# Designing a minibinder against an Enterococcus faecium DUF7006 protein

The helical site on this DUF7006 family protein from Enterococcus faecium mixes aromatic and aliphatic side chains with charges of both signs. A binder must cover the greasy surface without stranding a charge or crowding like charges together. The starting design is a helical minibinder of 64 residues.

Target sequence: METNNFKTQYIDRFVVLKEQILQEQDFEIYNYVLELQKELINAIEKISKDTFWHVFPKILAVDSKISLLEKLFPLRKEFQLRGIHLINLIEKDYRTFNKENFGYNLTERCVSSIIFFVD

Starting binder: MSRPEALERLSRHRVDVIVDNLKGGISGEEADRKKEKIARAMKYVMQNDPSEEELERILREAFQ

A model of the two together, with the target as the first chain:
């Protein structure tokens, strides 16, 4: 039941985002969004009671990238973030975030939590 | 609020910090400080499974 609510929320966001990007013919960013959608759907389909905490960080990572796209795509020309430059900003920020958060050395039993943000 | 919801709110606030810095509303140094603070809060929430009351406190402090 609740898994379907995740799917519905993101489907609407992807539709709006893809239409906006296609209107401006930014095919590099459009393809990036398609890959994010694929990653999200794949993660959501793996959700179960036993796998939630292995999967949720992947969902959270995609959500963060979608949120950046939603806020920055309308402004991309003003900030000189067209095409690959916007993608690189988003991916670089995500890798930096993962390094900063996963510099904490946990026991082997907690390592899966750290891995959640590496994608 | 739940632990997944808290993590989602922290993550989205981090996005807001990035955008605010690009728009010139805060300096790069201030943005880095805020991002580090949010990252520490997310790490704590992941590792400690705080109560609902504790989660609300953690978010309030992280958003300062």
């Amino acid at each position: 039941m609740e898994t379907n609510n995740f799917k519905t929320q993101y489907i609407d966001r992807f539709v709006v985002l893809k239409e906006q990007i296609l209107q401006e013919q930014d095919f590099e960013i459009y393809n990036y969004v398609l890959e994010l959608q694929k990653e999200l759907i794949n993660a959501i389909e793996k959700i179960s009671k036993d796998t939630f905490w292995h999967v949720f960080p992947k969902i959270l990572a995609v959500d963060s990238k979608i949120s950046l796209l939603e806020k920055l795509f309308p402004l991309r020309k003003e900030f000189q973030l067209r095409g690959i430059h916007l993608i690189n900003l988003i991916e670089k920020d995500y890798r930096t975030f993962n390094k900063e958060n996963f510099g904490y050395n946990l026991t082997e039993r907690c390592v899966s939590s750290i891995i959640f943000f590496v994608d | 609020m739940s632990r997944p919801e808290a993590l989602e709110r922290l993550s989205r606030h981090r996005v807001d910090v990035i955008v605010d810095n690009l728009k010139g509303g805060i300096s790069g140094e201030e943005a880095d400080r805020k991002k580090e603070k949010i990252a520490r809060a997310m790490k704590y929430v992941m590792q400690n499974d705080p109560s609902e009351e504790e989660l609300e406190r953690i978010l309030r402090e992280a958003f300062q």

All structures and binding effects here are computed, not measured. Each variant is built on, and compared with, the best design so far, called the baseline. Changes are always in the binder, and target residues are identified as such.

## R3K+K23R+Q47E

On helix 1, R3 lies against target W53 and K23 against target F79. Q47, on helix 2, has no steady partner. As far as predicted binding goes, the combination is strongly detrimental, and the baseline stays.

K3 and R23 keep the same partners, and E47 only grazes target R109 and C110. These contacts do not explain the loss.

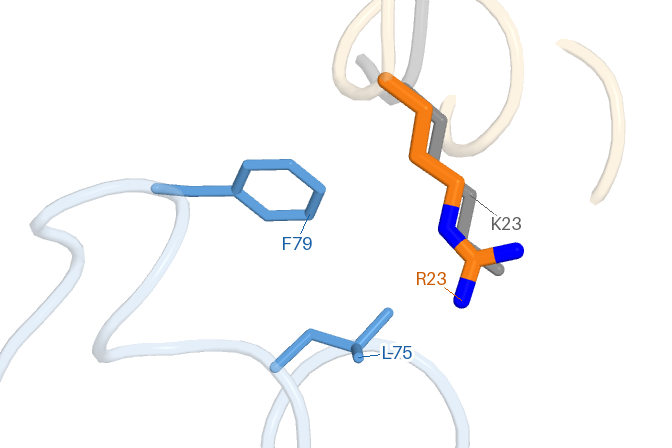
K23R near target L75 and F79, with the old side chain gray, the new one orange and target residues blue. In every panel, a dashed line is a polar contact in that particular model; the discussion ignores those that don't recur across predictions.

## M46F+Q47E

M46, on helix 2, rests against target W53, while Q47 is unpartnered. Once this variant is adopted, the binder is predicted to bind more tightly, so it becomes the baseline.

F46 reaches target W53, P57 and L60. E47 finds no steady contact, and the salt bridge from binder K35 to target D93 disappears. The ring probably covers this hydrophobic patch better than methionine does, though neither change is tested alone.

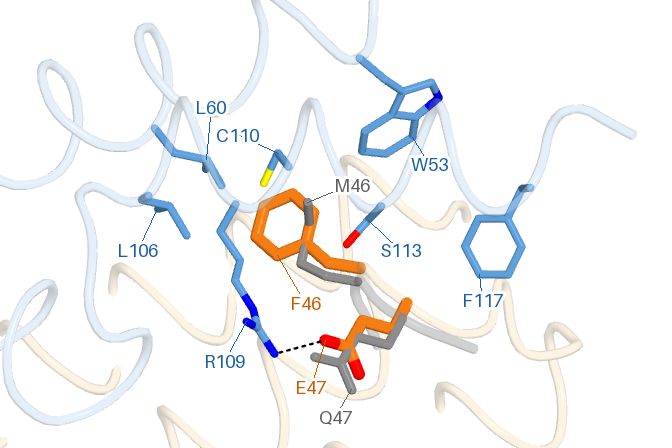
M46F+Q47E with target W53, L60 and R109.

## R3Q+E8D

R3 leans on target W53, and E8, also on helix 1, sits near the like charge of target D63. With R3Q+E8D, the binder is predicted to bind far less avidly, and the baseline stands.

The prediction yields no reliable placement, so new contacts cannot be read. Aspartate keeps the negative charge and favors helices less than glutamate, which may contribute.

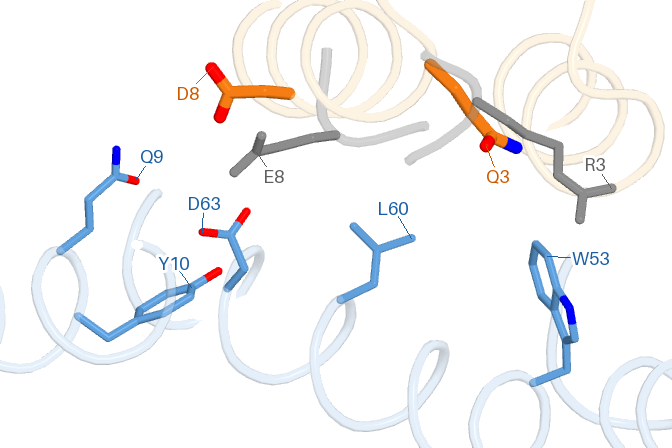
R3Q+E8D with target Y10, W53 and D63.

## I18Y+V19F+L22I+F46M

Along helix 1, I18 touches target L68, V19 target K71 and L72, and L22 target L72 and L89. F46 covers target W53, P57 and L60. The predicted effect on the binder's hold is a severe loosening, and the variant is dropped.

Its docking is uncertain. Two new rings may crowd the target's leucines, while the return to M46 presumably gives up the wider coverage.

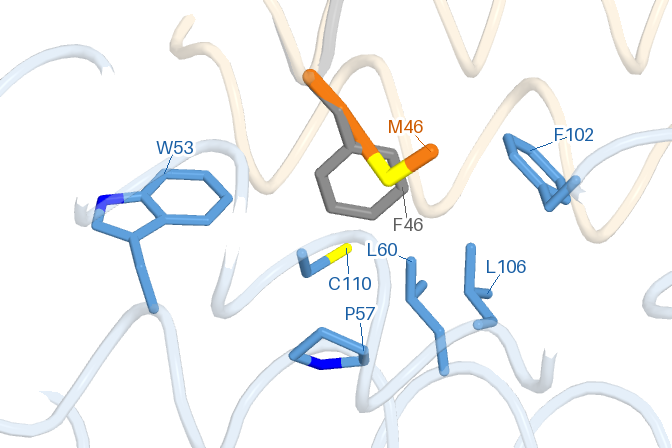
F46M laid onto the baseline pose, with target W53, P57 and L60.

## R3Q+L7P+K35D+E36K

R3 meets target W53, and L7 target W53 and F56. On helix 2, K35 and E36 brush target D93 and N101, respectively. For predicted binding, this set is highly detrimental and is discarded.

No dependable pose emerges. Proline lacks a backbone NH and could disrupt helix 1, while D35 would put an acid near target D93.

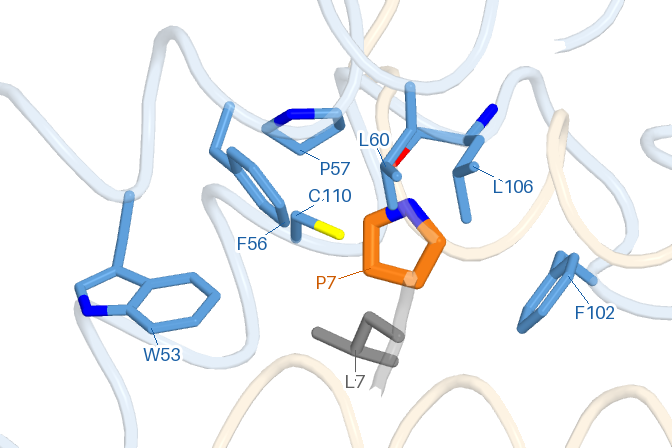
L7P overlaid on the baseline pose, with target W53 and F56.

## R12E+R14I+A39W+E47W

On helix 1, R12 pairs with target D63 despite nearby target R13, and R14 pairs with target D93 while lying against target F97. On helix 2, A39 touches target F97 and N101, and E47 is free. With these changes adopted, the binder is expected to bind much more loosely, so the baseline holds.

The complex cannot be modelled reliably. Removing both arginines sacrifices their salt bridges, and tryptophan may not fit where alanine does.

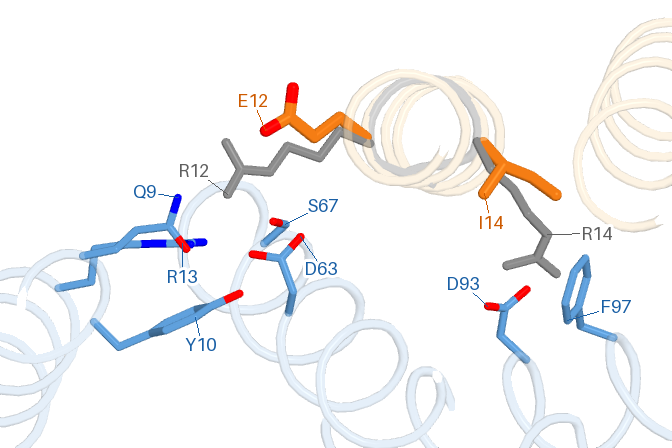
R12E+R14I placed on the baseline pose, with target R13, D63, D93 and F97.

## V15W+M42A

V15, midway along helix 1, nestles among target S64, S67, L68 and K71. M42, on helix 2, contacts target F97. With V15W+M42A, predicted binding is far less avid, and neither change is kept.

The binder's position is unresolved. Tryptophan may overfill a snug spot, and alanine may leave a gap.

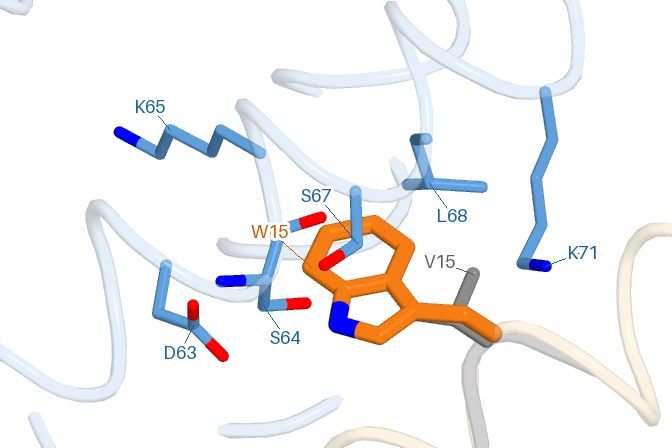
V15W superimposed on the baseline pose, with target S64, S67, L68 and K71.

## S11N+K43R+P50V

S11, on helix 1, skims target L60 and S64, and K43, on helix 2, skims target N101 and F102. The loop residue P50 has no steady partner. The modelled hold is neither clearly tighter nor looser, leaving the baseline unchanged.

N11 and R43 hydrogen-bond to the backbones of target L60 and N101, respectively, and V50 stays free. Binder R14 gains a hydrogen bond to target S64, and binder E8 is no longer close to target D63. The new bonds may merely repay the cost of displacing water.

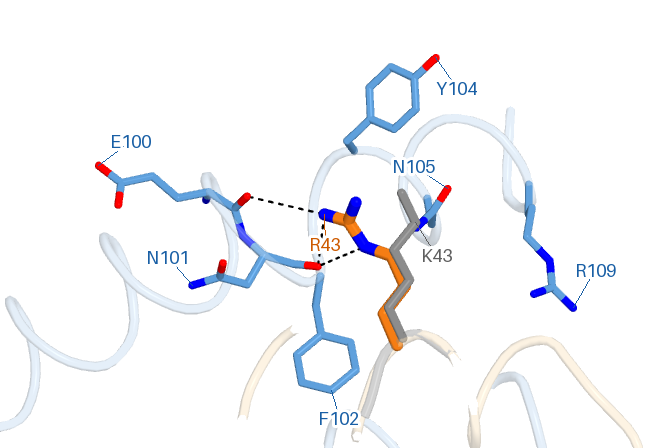
K43R with target E100, N101 and F102.

## D16T+I18V

On helix 1, D16 forms a salt bridge with target K71, and I18 touches target L68. As far as computed binding goes, the pair is about neutral and is not retained.

T16 hardly reaches target K71, V18 still meets target L68, and binder K23 gains contact with target L75. The salt bridge seems dispensable, or its loss is offset.

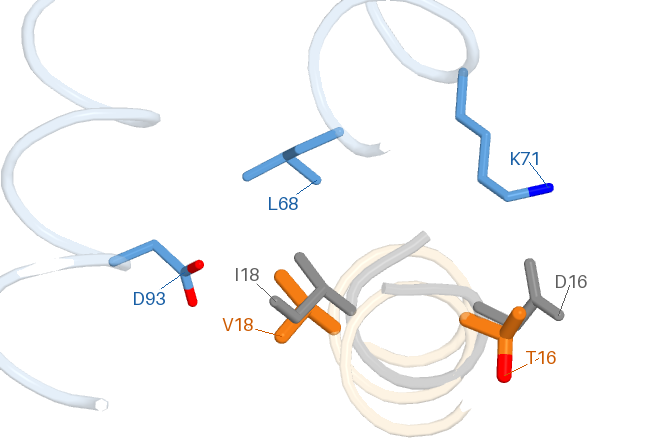
D16T+I18V with target L68, K71 and D93.

## R3Q+L7A+E8I+M42S

R3 contacts target W53, L7 target W53 and F56, and M42 target F97. E8 lies near target D63. Once these changes are made, the binder is predicted to bind much more loosely, and the baseline remains.

There is no trustworthy pose. Shortening L7 and M42 plausibly uncovers the target's aromatics, and the effect of I8 cannot be separated out.

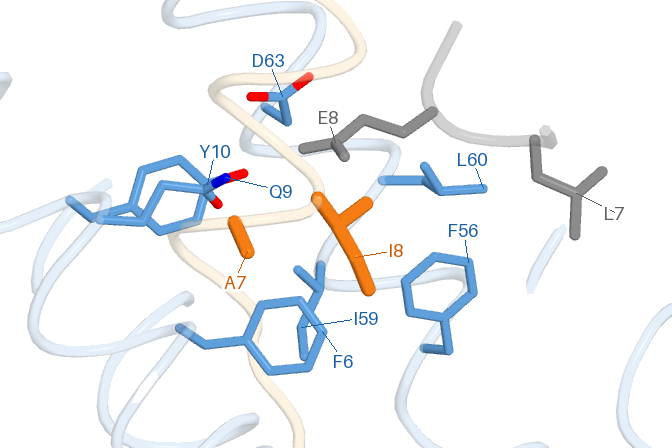
L7A+E8I laid over the baseline pose, with target F6, F56, L60 and D63.

## E8M+S11N+D20E+K43R

E8 sits near target D63, and D20, further along helix 1, has no steady partner. S11 lightly touches target L60 and S64, as K43 does target N101 and F102. With this set, the binder is expected to bind more avidly, and it becomes the baseline.

M8 settles against target F6 and F56. N11 contacts target L60 and hydrogen-bonds to target S64, R43 bonds to the backbone of target N101, and E20 stays free. Elsewhere, binder R14, K23 and M42 gain target S64, L75 and F102, respectively, while binder V15 and L22 lose target S64 and L89. Since S11N and K43R appear earlier in a neutral variant, the likeliest contributor is E8M, which trades a repulsion for hydrophobic contact.

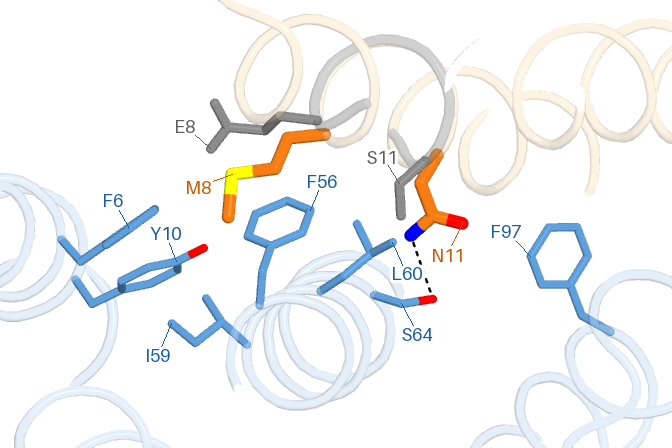
E8M+S11N with target F6, F56, L60 and S64.

## L7M+R14L

L7 lies against target W53 and F56, while R14 engages target S64, D93 and F97. The predicted hold becomes far looser, so the variant is set aside.

The binder shifts. M7 touches target F56 and L60 but misses W53, and L14 keeps only target F97. Binder M8 swaps target F6 for L60, and binder M42 loses target F97 and F102. Leucine cannot replace arginine's polar bonds, which may help hold the helix in place.

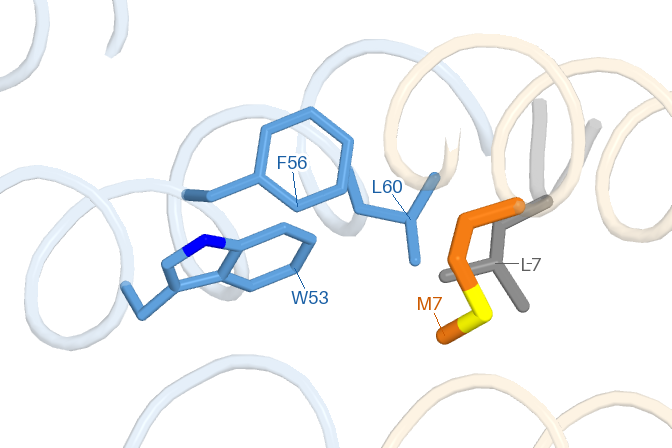
L7M with target W53, F56 and L60.

## L7F+D16S+V19I

L7 meets target W53 and F56, D16 pairs with target K71, and V19 touches target K71 and L72. In terms of predicted binding, the trio is detrimental, and the baseline stays.

F7 adds target F102 and I19 keeps its partners, but S16 loses the salt bridge. Binder L22, K23 and F46 lose target L72, F79 and W53, respectively. The bulkier residues may pry their neighbors off the surface.

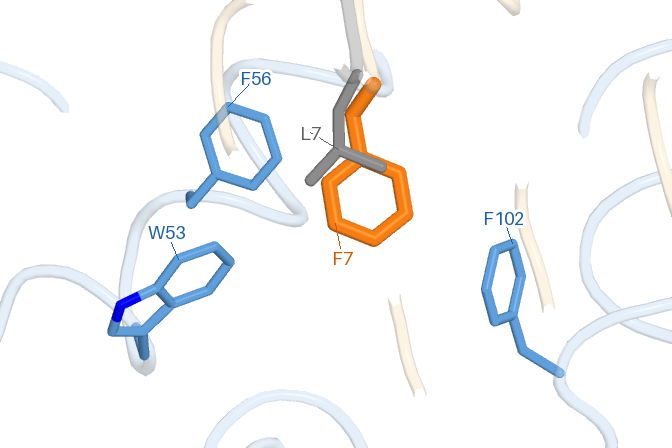
L7F with target W53, F56 and F102.

## R3H+I18V

R3 rests on target W53, and I18 now only brushes target L68 and D93. With this variant adopted, the binder is expected to bind much as before, so it is not carried forward.

H3 and V18 keep those contacts, although binder F46 loses target W53 and L60. Histidine's flat ring may stand in for arginine's flat guanidinium.

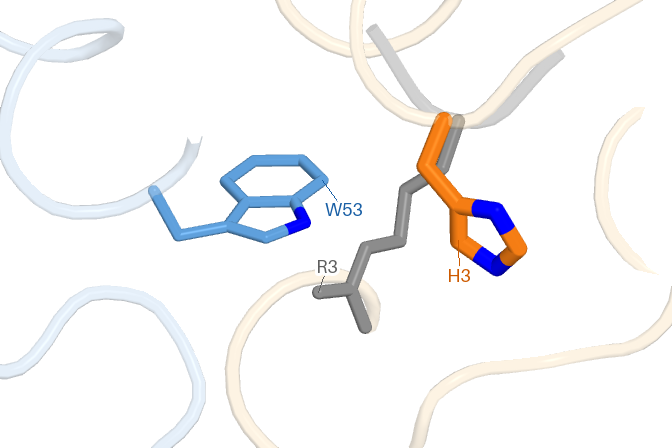
R3H with target W53.

## M8L+R14H+I18R

M8 contacts target F6 and F56, R14 engages target S64, D93 and F97, and I18 skims target L68 and D93. With these changes, the binder is predicted to bind less avidly, and the baseline stands.

L8 touches target F56, L60 and D63 but loses F6. H14 retains only target F97, and binder N11 loses its bond to target S64. R18 forms a salt bridge with target D93, apparently too little compensation.

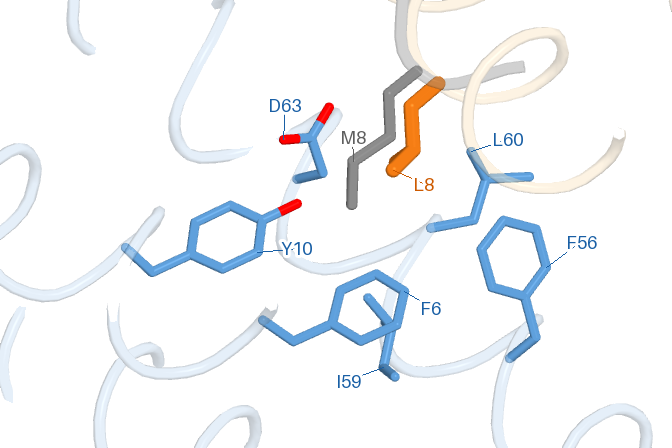
M8L with target F6, F56, L60 and D63.

## R43E+E47Q

R43 hydrogen-bonds to the backbone of target N101, and E47 has no steady partner. The computed hold is looser, and both changes are dropped.

E43 only grazes target F102 and L106, while Q47 meets target R109. Binder R40 takes over the backbone bond, and binder K23 loses target L75. Glutamate cannot donate that bond and may be repelled by target E100.

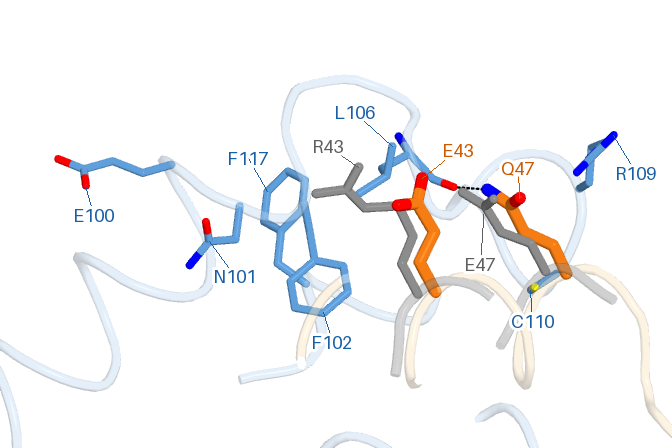
R43E+E47Q with target E100, N101, F102 and R109.

## I18K+P50V+F63M

I18 makes glancing contact with target L68 and D93. Neither P50 in the loop nor F63 on helix 3 steadily touches the target. As far as predicted binding goes, the set is beneficial and becomes the baseline.

K18 lies against target D93 and forms a salt bridge with it, V50 and M63 remain free, and binder M42 loses target F102. The charge pair is the likeliest cause, here joining R14 where R18 earlier had to substitute for it. Indirect effects of the other changes remain possible.

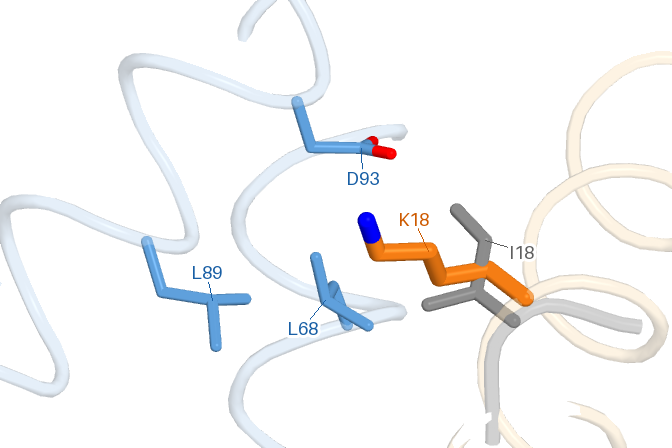
I18K with target L68, L89 and D93.

## The resulting design

The best design carries E8M+S11N+I18K+D20E+K43R+M46F+Q47E+P50V+F63M. It is predicted to bind far better than the start, with a confidently modelled interface.

Final binder: MSRPEALMRLNRHRVDVKVENLKGGISGEEADRKKEKIARAMRYVFENDVSEEELERILREAMQ

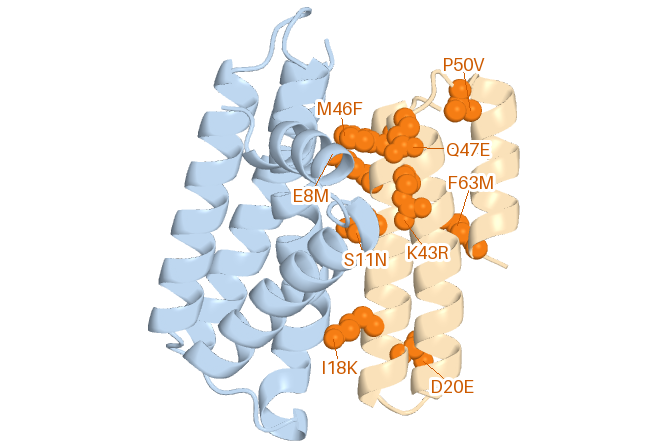
The final complex, with the target pale blue, the binder pale orange and side chains that differ from the start as orange spheres.

## What the target asks of a binder

The predictions favor hydrophobic cover for target F6, W53, F56 and P57, supplied by binder P4, L7, M8 and F46, with a flat-ended arginine or a histidine at position 3. Modest aliphatic residues at binder positions 15, 19 and 22 suit the stretch around target L68 and L72, while binder A39 and M42 cover target F97.

They also favor positive charge facing the target's acids: binder R12 at target D63, and binder R14 and K18 at target D93. Binder N11 and R43 add hydrogen bonds to target S64 and N101, though these bring no demonstrated gain by themselves. The salt bridge from binder D16 appears optional.

The predictions argue against replacing binder L7 or R14, shrinking M42, putting glutamine at 3, placing rings at 15 or 19, and having acids at 8 or 43. Because the changes come in groups, these are leads and not isolated effects.